A surface that mixes oily side chains with charged ones poses a double problem: a binder must cover the nonpolar groups without stranding the charges away from water. The target here, a bacterial uracil-DNA glycosylase-like domain-containing protein, offered such a site, with leucine, methionine and aromatic rings among lysines, arginines and glutamates.

Target sequence: MNNDSFNSALKAKIEQVFTQFKSQSITAEQLAIAEEGFIFSEVNPKAKILVMGINPSLRNDFVGSNGYSYNYDHLSTDRYFKKFSTLLKGFEQFGITYCDLFYQRHTEQKQIEYFLRDEKGRDFLKSQLAITKEVIEHISPELILLFNRKGAMFFSKEWIGYTLEQRAQQEPHFEQIDDLYNINELETSIYCSSFLGYRTRKKTYDRIYNDIALLIKSIT

Starting minibinder sequence: MRRERRTVDEDISEPKSFAASLSKDGIASSALLLMVLFSISAVLGDGVGDDDDLDDEDLAKFKAVLTSYGFDVSDDDDFNELMRQLRKFM

Predicted complex (target, then binder):
């Protein structure tokens, strides 16, 4: 499937998941978030590097209304995405794209608990992760950068359906990079780290940059 | 007017030690652990990934989060060690 057809199908799949969820007897908190709708990234399927977050913010000034799509390449002026482009300066030739794990809009990441509390909410999150799994496989990146370690729990068999294996157990010369995993079902590694924000200490930022530089040298 | 607990939809008849729940294979459930982790991040901030021990104010916030999810909080628990274990997921 070409990328334009993939993006059109992607929007329709997300819309179907949201419509089905809202058709059920759900909590007021769940309905309030679902009624704000979704946004999604139009990915570059040739990118070797995929940057991931948890969910899009409810920031009105960044993106449009429900169903709006955005493109990582056009986000250089946005404060959140500028941190990634700054971190990855010098690696652009590998292709860089972005996708969140979930599509619902809420400003505080903690609000995801409204969906974690009950089975209908958890099924809603899992249905979205099934779509995100298709997005990841459409790109087939060599490296996923996840700047939120909590997100790594969603990469499990229970959630998105992948099996992770810590790469140092397979390749001991990576022992100093504990946050590195292979996705057994793919030719993809995932690097997990703390949230990358404006409050990130320089020492931590430099360590993350050096880890990524090392990892990129080891991919083709 | 029953106060709604911030737990998954399982029957919770008695409080559990969070330390004991964290040490089992499976940690109560992945959903419950996720809710705790997101709440800790909201209360303590993203810099909680540092290796430093919690000061008294942050320790109180950490305990409050655990209590809000129905965990028993004992003075005998080593909360700095618990936080170090949790930092692997944060």
């Amino acid at each position: 499937m070409n990328n334009d057809s993939f993006n059109s199908a992607l929007k329709a799949k997300i819309e179907q998941v949201f419509t089905q969820f809202k058709s059920q007897s759900i909590t007021a908190e769940q309905l309030a978030i679902a009624e704000e709708g979704f946004i999604f990234s139009e990915v570059n399927p040739k990118a070797k590097i995929l940057v991931m977050g948890i969910n899009p913010s409810l920031r009105n000034d960044f993106v449009g209304s429900n169903g709006y799509s955005y493109n990582y390449d056009h986000l250089s002026t946005d404060r959140y995405f500028k941190k990634f482009s700054t971190l990855l300066k010098g690696f652009e030739q590998f292709g860089i794209t972005y996708c969140d794990l979930f599509y619902q809009r809420h400003t505080e990441q903690k609000q995801i608990e409204y969906f974690l509390r009950d089975e209908k909410g958890r099924d809603f999150l899992k249905s979205q992760l099934a779509i995100t799994k298709e997005v990841i496989e459409h790109i087939s990146p060599e490296l996923i950068l996840l700047f939120n370690r909590k997100g790594a729990m969603f990469f499990s068999k229970e959630w998105i359906g992948y099996t992770l294996e810590q790469r140092a157990q397979q390749e001991p010369h990576f022992e100093q990079i504990d946050d590195l995993y292979n996705i057994n079902e793919l030719e993809t590694s995932i690097y997990c780290s703390s949230f990358l924000g404006y409050r990130t200490r320089k020492k931590t930022y430099d360590r993350i940059y050096n880890d990524i530089a090392l990892l990129i040298k080891s991919i083709t | 007017m029953r106060r709604e607990r911030r737990t998954v939809d399982e029957d919770i008849s008695e409080p559990k030690s969070f330390a004991a729940s964290l040490s089992k294979d499976g940690i109560a459930s992945s959903a419950l652990l996720l809710m705790v982790l997101f709440s800790i991040s909201a209360v303590l901030g993203d810099g909680v990934g540092d290796d430093d021990d919690l000061d008294d104010e942050d320790l109180a916030k950490f305990k409050a989060v655990l209590t809000s999810y129905g965990f028993d909080v004992s003075d005998d628990d080593d909360f700095n060690e618990l936080m170090r274990q949790l930092r692997k997921f944060m």

All structures and binding outcomes described here were computed, and none was measured. Each variant was made from the best design so far, called the reference, and compared with it. Mutations always refer to the 90-residue binder, and residues numbered above 90 belong to the target.

The first variant was Arg6Tyr + Leu33Gly + Phe38Tyr + Ala42Lys. Loop residue Arg6 had no steady target partner, while in helix 2, Leu33 touched Met153, Ala42 touched Lys110, and Phe38 lay among Gln109, Ile112, Lys150 and Phe154. In predicted binding, this was a large step backward. No reliable pose emerged, so the cause was uncertain: glycine may have loosened the helix, the tyrosine hydroxyl may have been hard to bury, or Lys42 may have repelled Lys110.

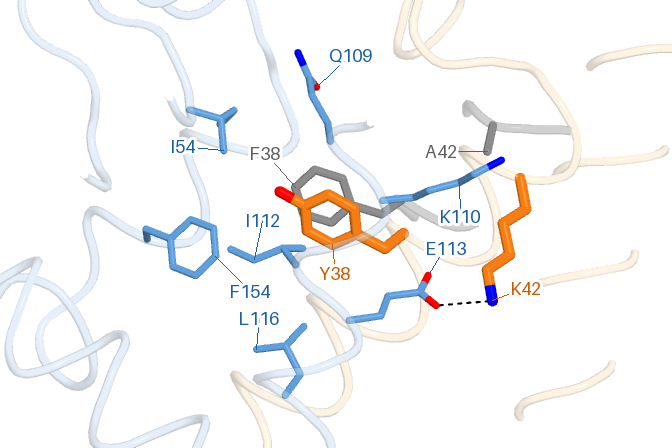
Phe38Tyr + Ala42Lys near target Lys110, Ile112 and Phe154, with old side chains gray, new ones orange and target residues blue. Only one of the repeated predictions is pictured each time, with dashes for its possible hydrogen bonds; a bond that most other predictions lack is treated as absent in the text.

Ile27Val + Ser39Asp changed a loop residue without steady contacts and a helix 2 serine that grazed Lys110 and Glu113. The prediction made this pair a winner, and it became the reference. Val27 settled against Arg122, Lys126, Glu158 and Trp159, and binder Asp50 gained a salt bridge to Arg149. Better loop packing may have outweighed placing Asp39 near the like charge of Glu113, although neither mutation was tested alone.

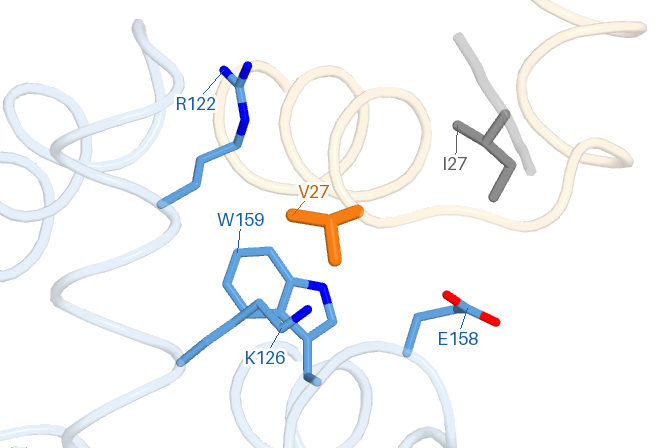
Ile27Val near target Arg122, Lys126, Glu158 and Trp159, with the old binder laid onto the new pose.

Ala31Leu + Leu37Tyr enlarged helix 2 residues that rested on Leu116 and Lys150, respectively. Carrying both, the binder was expected to attach far less firmly. Leu31 met Arg122 and Trp159, and Tyr37 met Lys150 and Met153, while Val27 lost Arg122, Glu158 and Trp159. These particular shapes may have crowded the neighboring loop off the target.

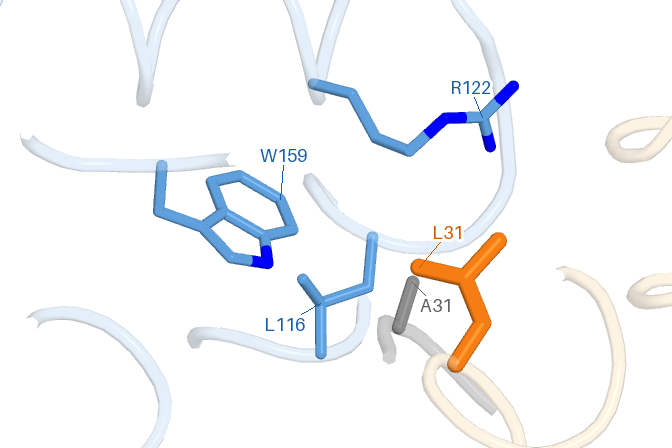
Ala31Leu near target Leu116, Arg122 and Trp159.

In Arg6Gln + Lys16Ala + Tyr69His + Met90Leu, the first two positions lacked steady contacts, Tyr69 in helix 3 brushed Glu113, and terminal Met90 brushed Arg149 and Ser194. Following these mutations, the modelled complex showed improved binding, and all four were kept. Gln6 formed a backbone-to-backbone hydrogen bond with Gln166, whereas Ala16 and His69 had no steady partners and Leu90 only grazed Arg149. Anchoring the amino-terminal loop was a plausible, though unisolated, source of the gain.

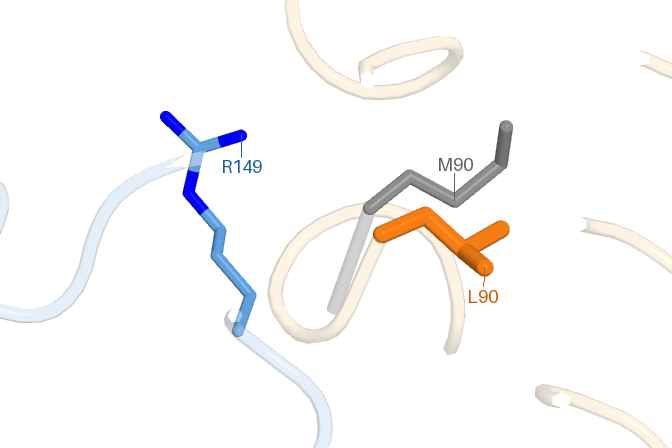
Met90Leu beside target Arg149.

Next came Glu4Arg + Arg5Gln + Leu34Met + Asp39Asn. Glu4 was unengaged, Arg5 paired with Glu165, Leu34 lay against Leu116, Met153, Phe154 and Trp159, and Asp39 now formed a salt bridge with Lys110 while close to Glu113. Predicted affinity decreased. The pose shifted, with Met34 keeping leucine's partners, Asn39 hydrogen bonding to Glu113, and neither Arg4 nor Gln5 holding the target. Lost salt bridges or a poorer fit of flexible methionine could have been responsible.

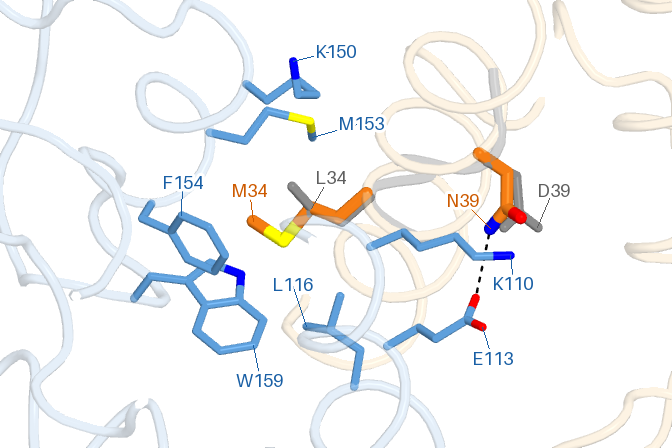
Leu34Met + Asp39Asn near target Lys110, Glu113, Leu116, Met153, Phe154 and Trp159.

Asp11Met + Pro15Ala altered helix 1, where Asp11 skimmed Tyr181 and Pro15 made no lasting contact. This pair outperformed the reference in computed binding and replaced it. Neither new side chain added a contact, but nearby Gln6 gained further hydrogen bonding to Gln166, Thr7 met Thr163, and Asp9 met Lys157. Because proline disrupts helices while alanine and methionine suit them, a better-formed helix may have positioned these neighbors.

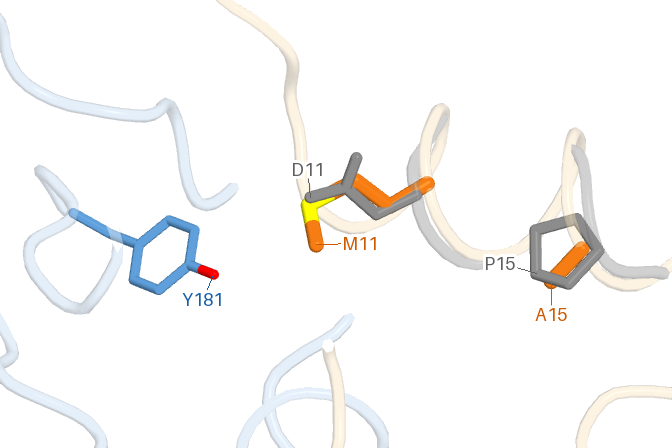
Asp11Met + Pro15Ala with target Tyr181.

Met11Phe + Phe89Tyr changed the methionine bordering Tyr181 and a helix 4 residue that lay on Met153 and shared a backbone hydrogen bond with Lys150. In terms of predicted binding, it was a step backward. Tyr89 kept those interactions and added Ala152, but Phe11 found no steady partner. Binder Val8 lost Ala152, and Gln6 and Leu90 gave up hydrogen bonding, in part for Gln6, suggesting that the added bulk disturbed both ends of the chain.

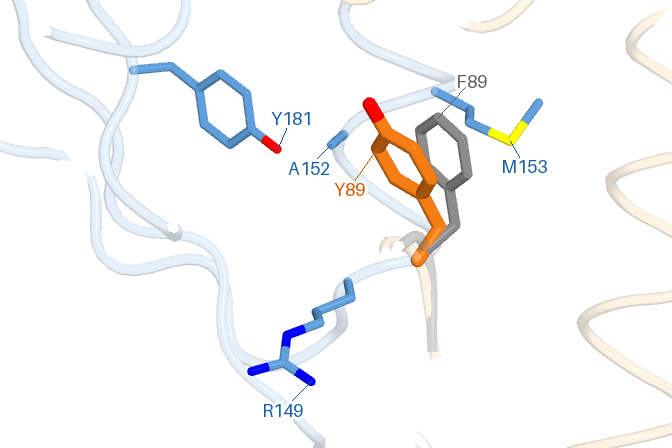
Phe89Tyr near target Arg149, Ala152, Met153 and Tyr181.

Arg3Asn + Gln6Asp lay in the amino-terminal loop, where Arg3 was unengaged and Gln6 bonded to Gln166. The prediction was essentially neutral for binding. Asn3 remained free, and Asp6 retained only the backbone-to-backbone bond, an interaction that needs no particular side chain.

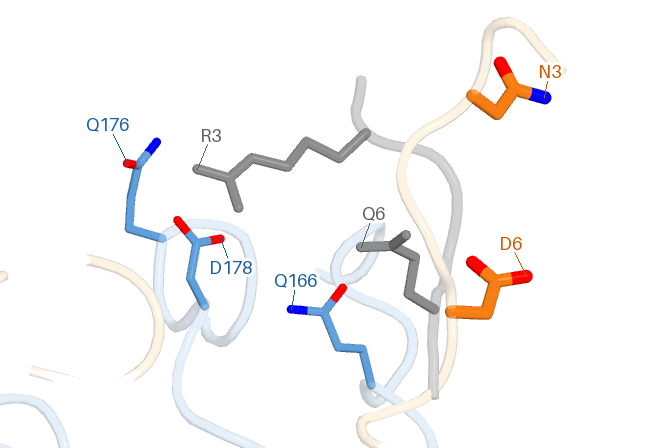
Arg3Asn + Gln6Asp with target Gln166, Gln176 and Asp178.

In Val27Lys + Ser41Asp + Asp46Glu + Phe62Met, Ser41 of helix 2 hydrogen bonded to Lys150 and loop residue Asp46 touched Phe195. Phe62 of helix 3 lacked steady target contacts, as did Val27 by now. The mutated binder was expected to attach with about equal firmness. Asp41 formed a salt bridge with Lys150, Glu46 stayed on Phe195, and the other two remained unengaged. The new ion pair may merely have repaid the cost of shedding water.

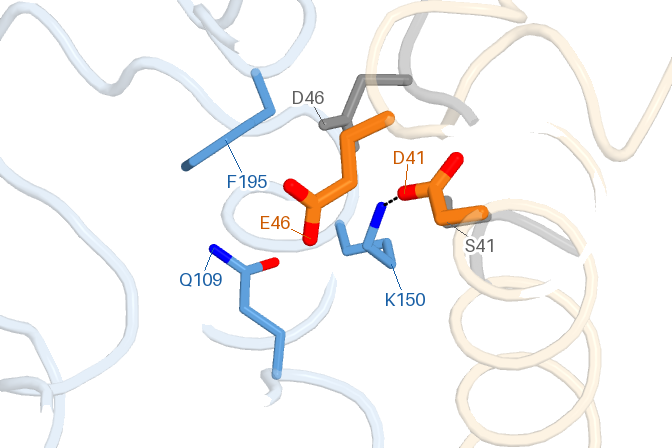
Ser41Asp + Asp46Glu near target Gln109, Lys150 and Phe195.

Asp9Gln + Met35Tyr replaced a helix 1 aspartate that touched Lys157 and bonded to its backbone, and a helix 2 methionine lying across Glu113, Leu116 and Arg117. As a result, computed affinity fell sharply. The binder could not be placed with confidence, leaving no contacts to interpret. A rigid ring may have fitted badly where methionine could bend, although losing Asp9 could also have mattered.

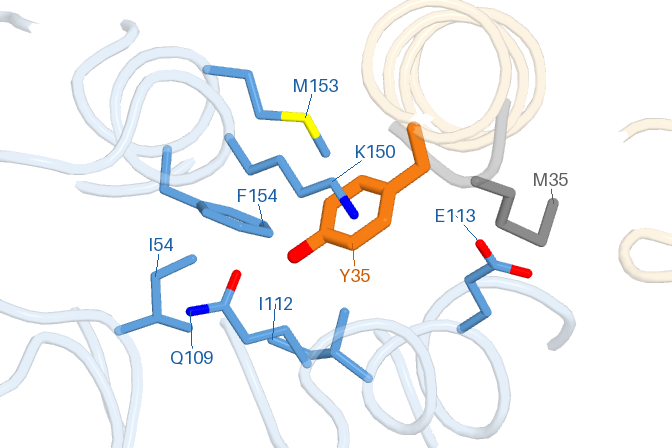
Met35Tyr with target Gln109, Ile112, Glu113 and Phe154.

Gln6Thr + Asp50Glu changed the partner of Gln166 and a loop aspartate that paired with Arg149 and Arg207, hydrogen bonded to Ser194 and touched Thr204. The modelled complex showed essentially unchanged binding. Thr6 kept the backbone bond, and Glu50 kept the salt bridges but lost Ser194 and Thr204. Preserving the charge perhaps sufficed, with new contacts from binder Gly47 and Val48 to Arg201 offsetting losses at positions 7 to 9.

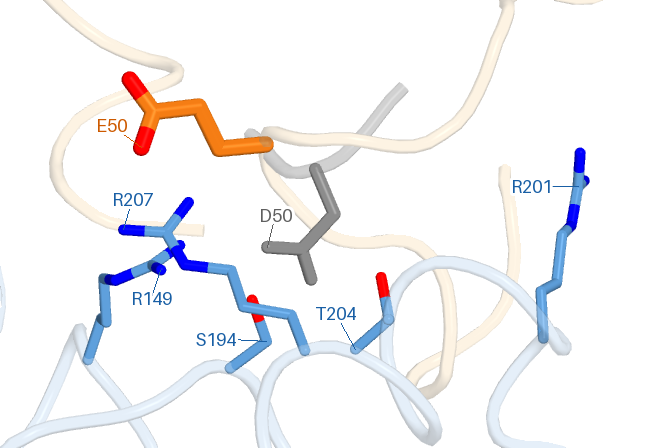
Asp50Glu among target Arg149, Ser194, Arg201, Thr204 and Arg207.

Arg3Thr + Arg5Ile + Leu34Met + Asp39Ile involved the free Arg3, an Arg5 that now grazed Gln166 and Ala168, Leu34 in its nonpolar patch, and Asp39 beside Glu113. In predicted binding, this set underperformed the reference by a wide margin. There was no dependable pose to explain why. Like the earlier set containing Leu34Met, it also altered positions 5 and 39, so their effects remained entangled.

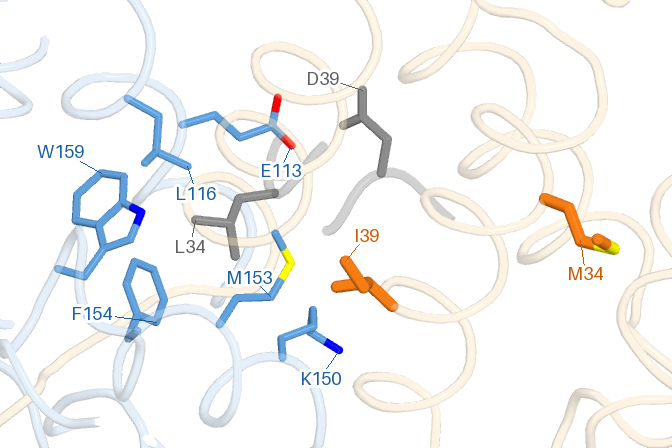
Leu34Met + Asp39Ile laid onto the earlier design's pose, near target Glu113, Leu116, Met153 and Trp159.

Val8Phe + Leu34Trp introduced aromatic rings in helices 1 and 2. Val8 touched Ala152, Leu164 and Tyr181 and shared a backbone bond with Leu164, while Leu34 covered Leu116, Met153, Phe154 and Trp159. For computed binding, this was a setback. Phe8 preserved valine's interactions, but Trp34 abandoned Leu116, Phe154 and Trp159, lying on Lys150 and Met153 and bonding to the Lys150 backbone. The indole was probably too large for leucine's place.

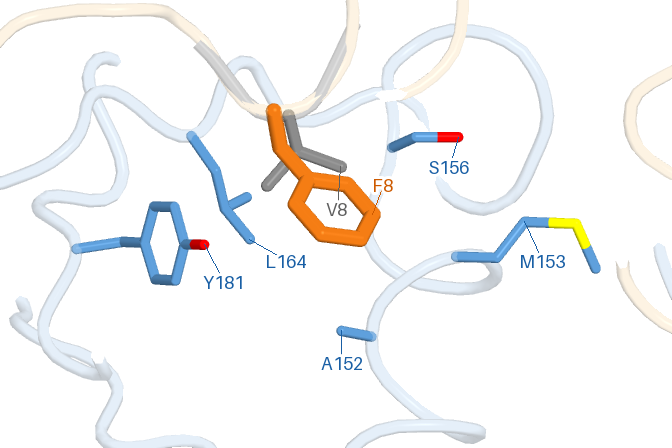
Val8Phe near target Ala152, Leu164 and Tyr181.

Ala31Met + Lys88Trp replaced residues with only glancing contacts, Ala31 with Leu116, Arg122 and Trp159, and Lys88 of helix 4 with Arg149. The prediction rated this pair about neutral. Met31 rested on Leu116 and Arg122, and Trp88 spread over Arg149, Ala152, Tyr181 and Cys192 while hydrogen bonding to Asp179. Hydrogen bonds lost at Gln6 and Leu90 may have cancelled the benefit of this wider packing.

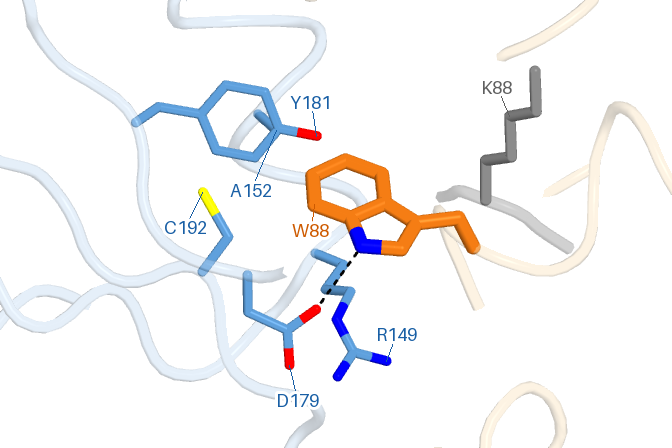
Lys88Trp among target Arg149, Ala152, Asp179, Tyr181 and Cys192.

Gln6Arg + Val8Phe + Ser41Gly + Leu90Met changed residues hydrogen bonded to Gln166, Leu164, Lys150 and Arg149, respectively. Carrying these, the binder was expected to hold about as firmly as the reference. Arg6 and Phe8 kept their backbone-to-backbone bonds, Phe8 added Met153, and Met90 added a bond to Ser194, while Gly41 lost Lys150. Tolerance of Phe8 here pointed to Trp34 as the likelier problem in their earlier pairing.

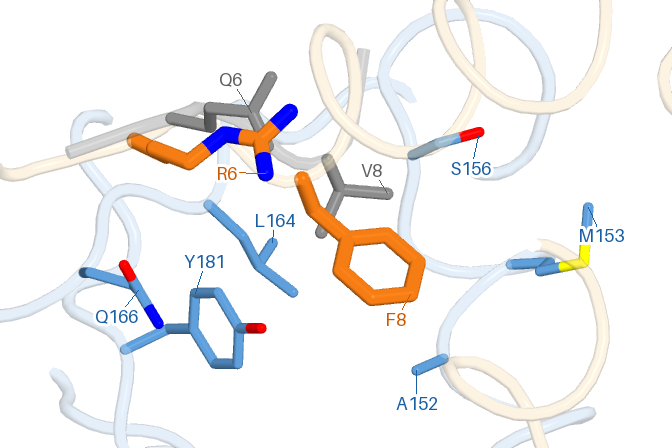
Gln6Arg + Val8Phe near target Ala152, Met153, Leu164, Gln166 and Tyr181.

Asp51Glu + Lys88Arg exchanged a loop acid paired with Arg201 and the lysine that skimmed Arg149. Predicted affinity held roughly steady. Glu51 kept the salt bridge and also lay against Arg201, while Arg88 only brushed Arg149 and Gln166. With both charges conserved, the interface chemistry probably changed little.

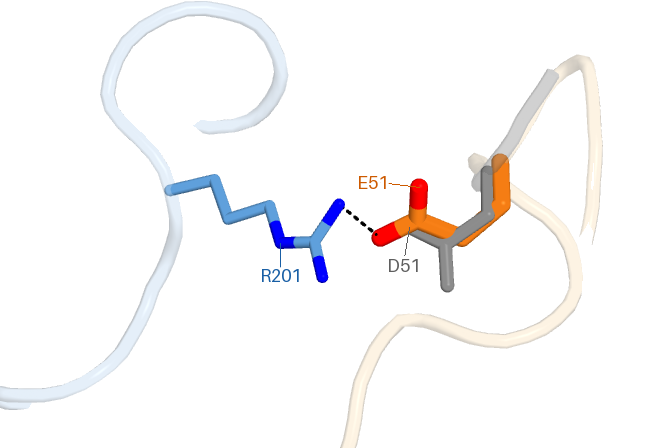
Asp51Glu beside target Arg201.

The best design was therefore the reference established by Asp11Met + Pro15Ala, which also carried Ile27Val + Ser39Asp and Arg6Gln + Lys16Ala + Tyr69His + Met90Leu. It was predicted to bind far better than the starting design, with a confidently modelled interface.

Final sequence: MRRERQTVDEMISEAASFAASLSKDGVASSALLLMVLFDISAVLGDGVGDDDDLDDEDLAKFKAVLTSHGFDVSDDDDFNELMRQLRKFL

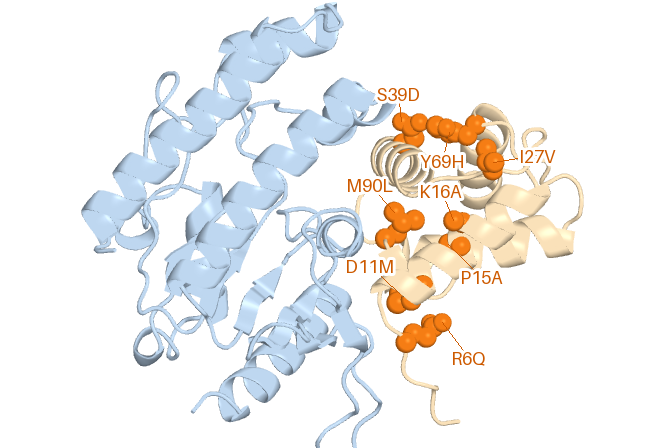
The final complex, with the target pale blue, the binder pale orange and side chains that differ from the start as orange spheres.

For this target, the predictions favored a nonpolar face on binder helix 2: Leu34 against Leu116, Met153, Phe154 and Trp159, Phe38 among Ile112, Lys150 and Phe154, and Leu33, Met35, Leu37 and a small Ala42 around them. Binder Ser30 hydrogen bonded to Glu158 and Trp159 at the edge, and Phe89 helped cover Met153. Every variant that altered those nonpolar residues fared worse, although each carried other mutations too. The choices to avoid were thus glycine at 33, methionine or tryptophan at 34, lysine at 42, and tyrosine at 35, 37, 38 or 89.

Around this core, the predictions favored backbone pairing of binder positions 6 and 8 with target Gln166 and Leu164, which tolerated several side chains, supported by Asp9 at Lys157 and helix-friendly residues at 11 and 15. Acids at binder positions 50 to 52 complemented Arg149, Arg201, Lys203 and Arg207, with aspartate or glutamate serving at 50 and 51. Variants with extra contacts at 41 or 88 brought no net gain. The favored binder kept its closely fitted nonpolar core, anchored its amino-terminal segment through the backbone, and faced the target's basic rim with an acidic loop.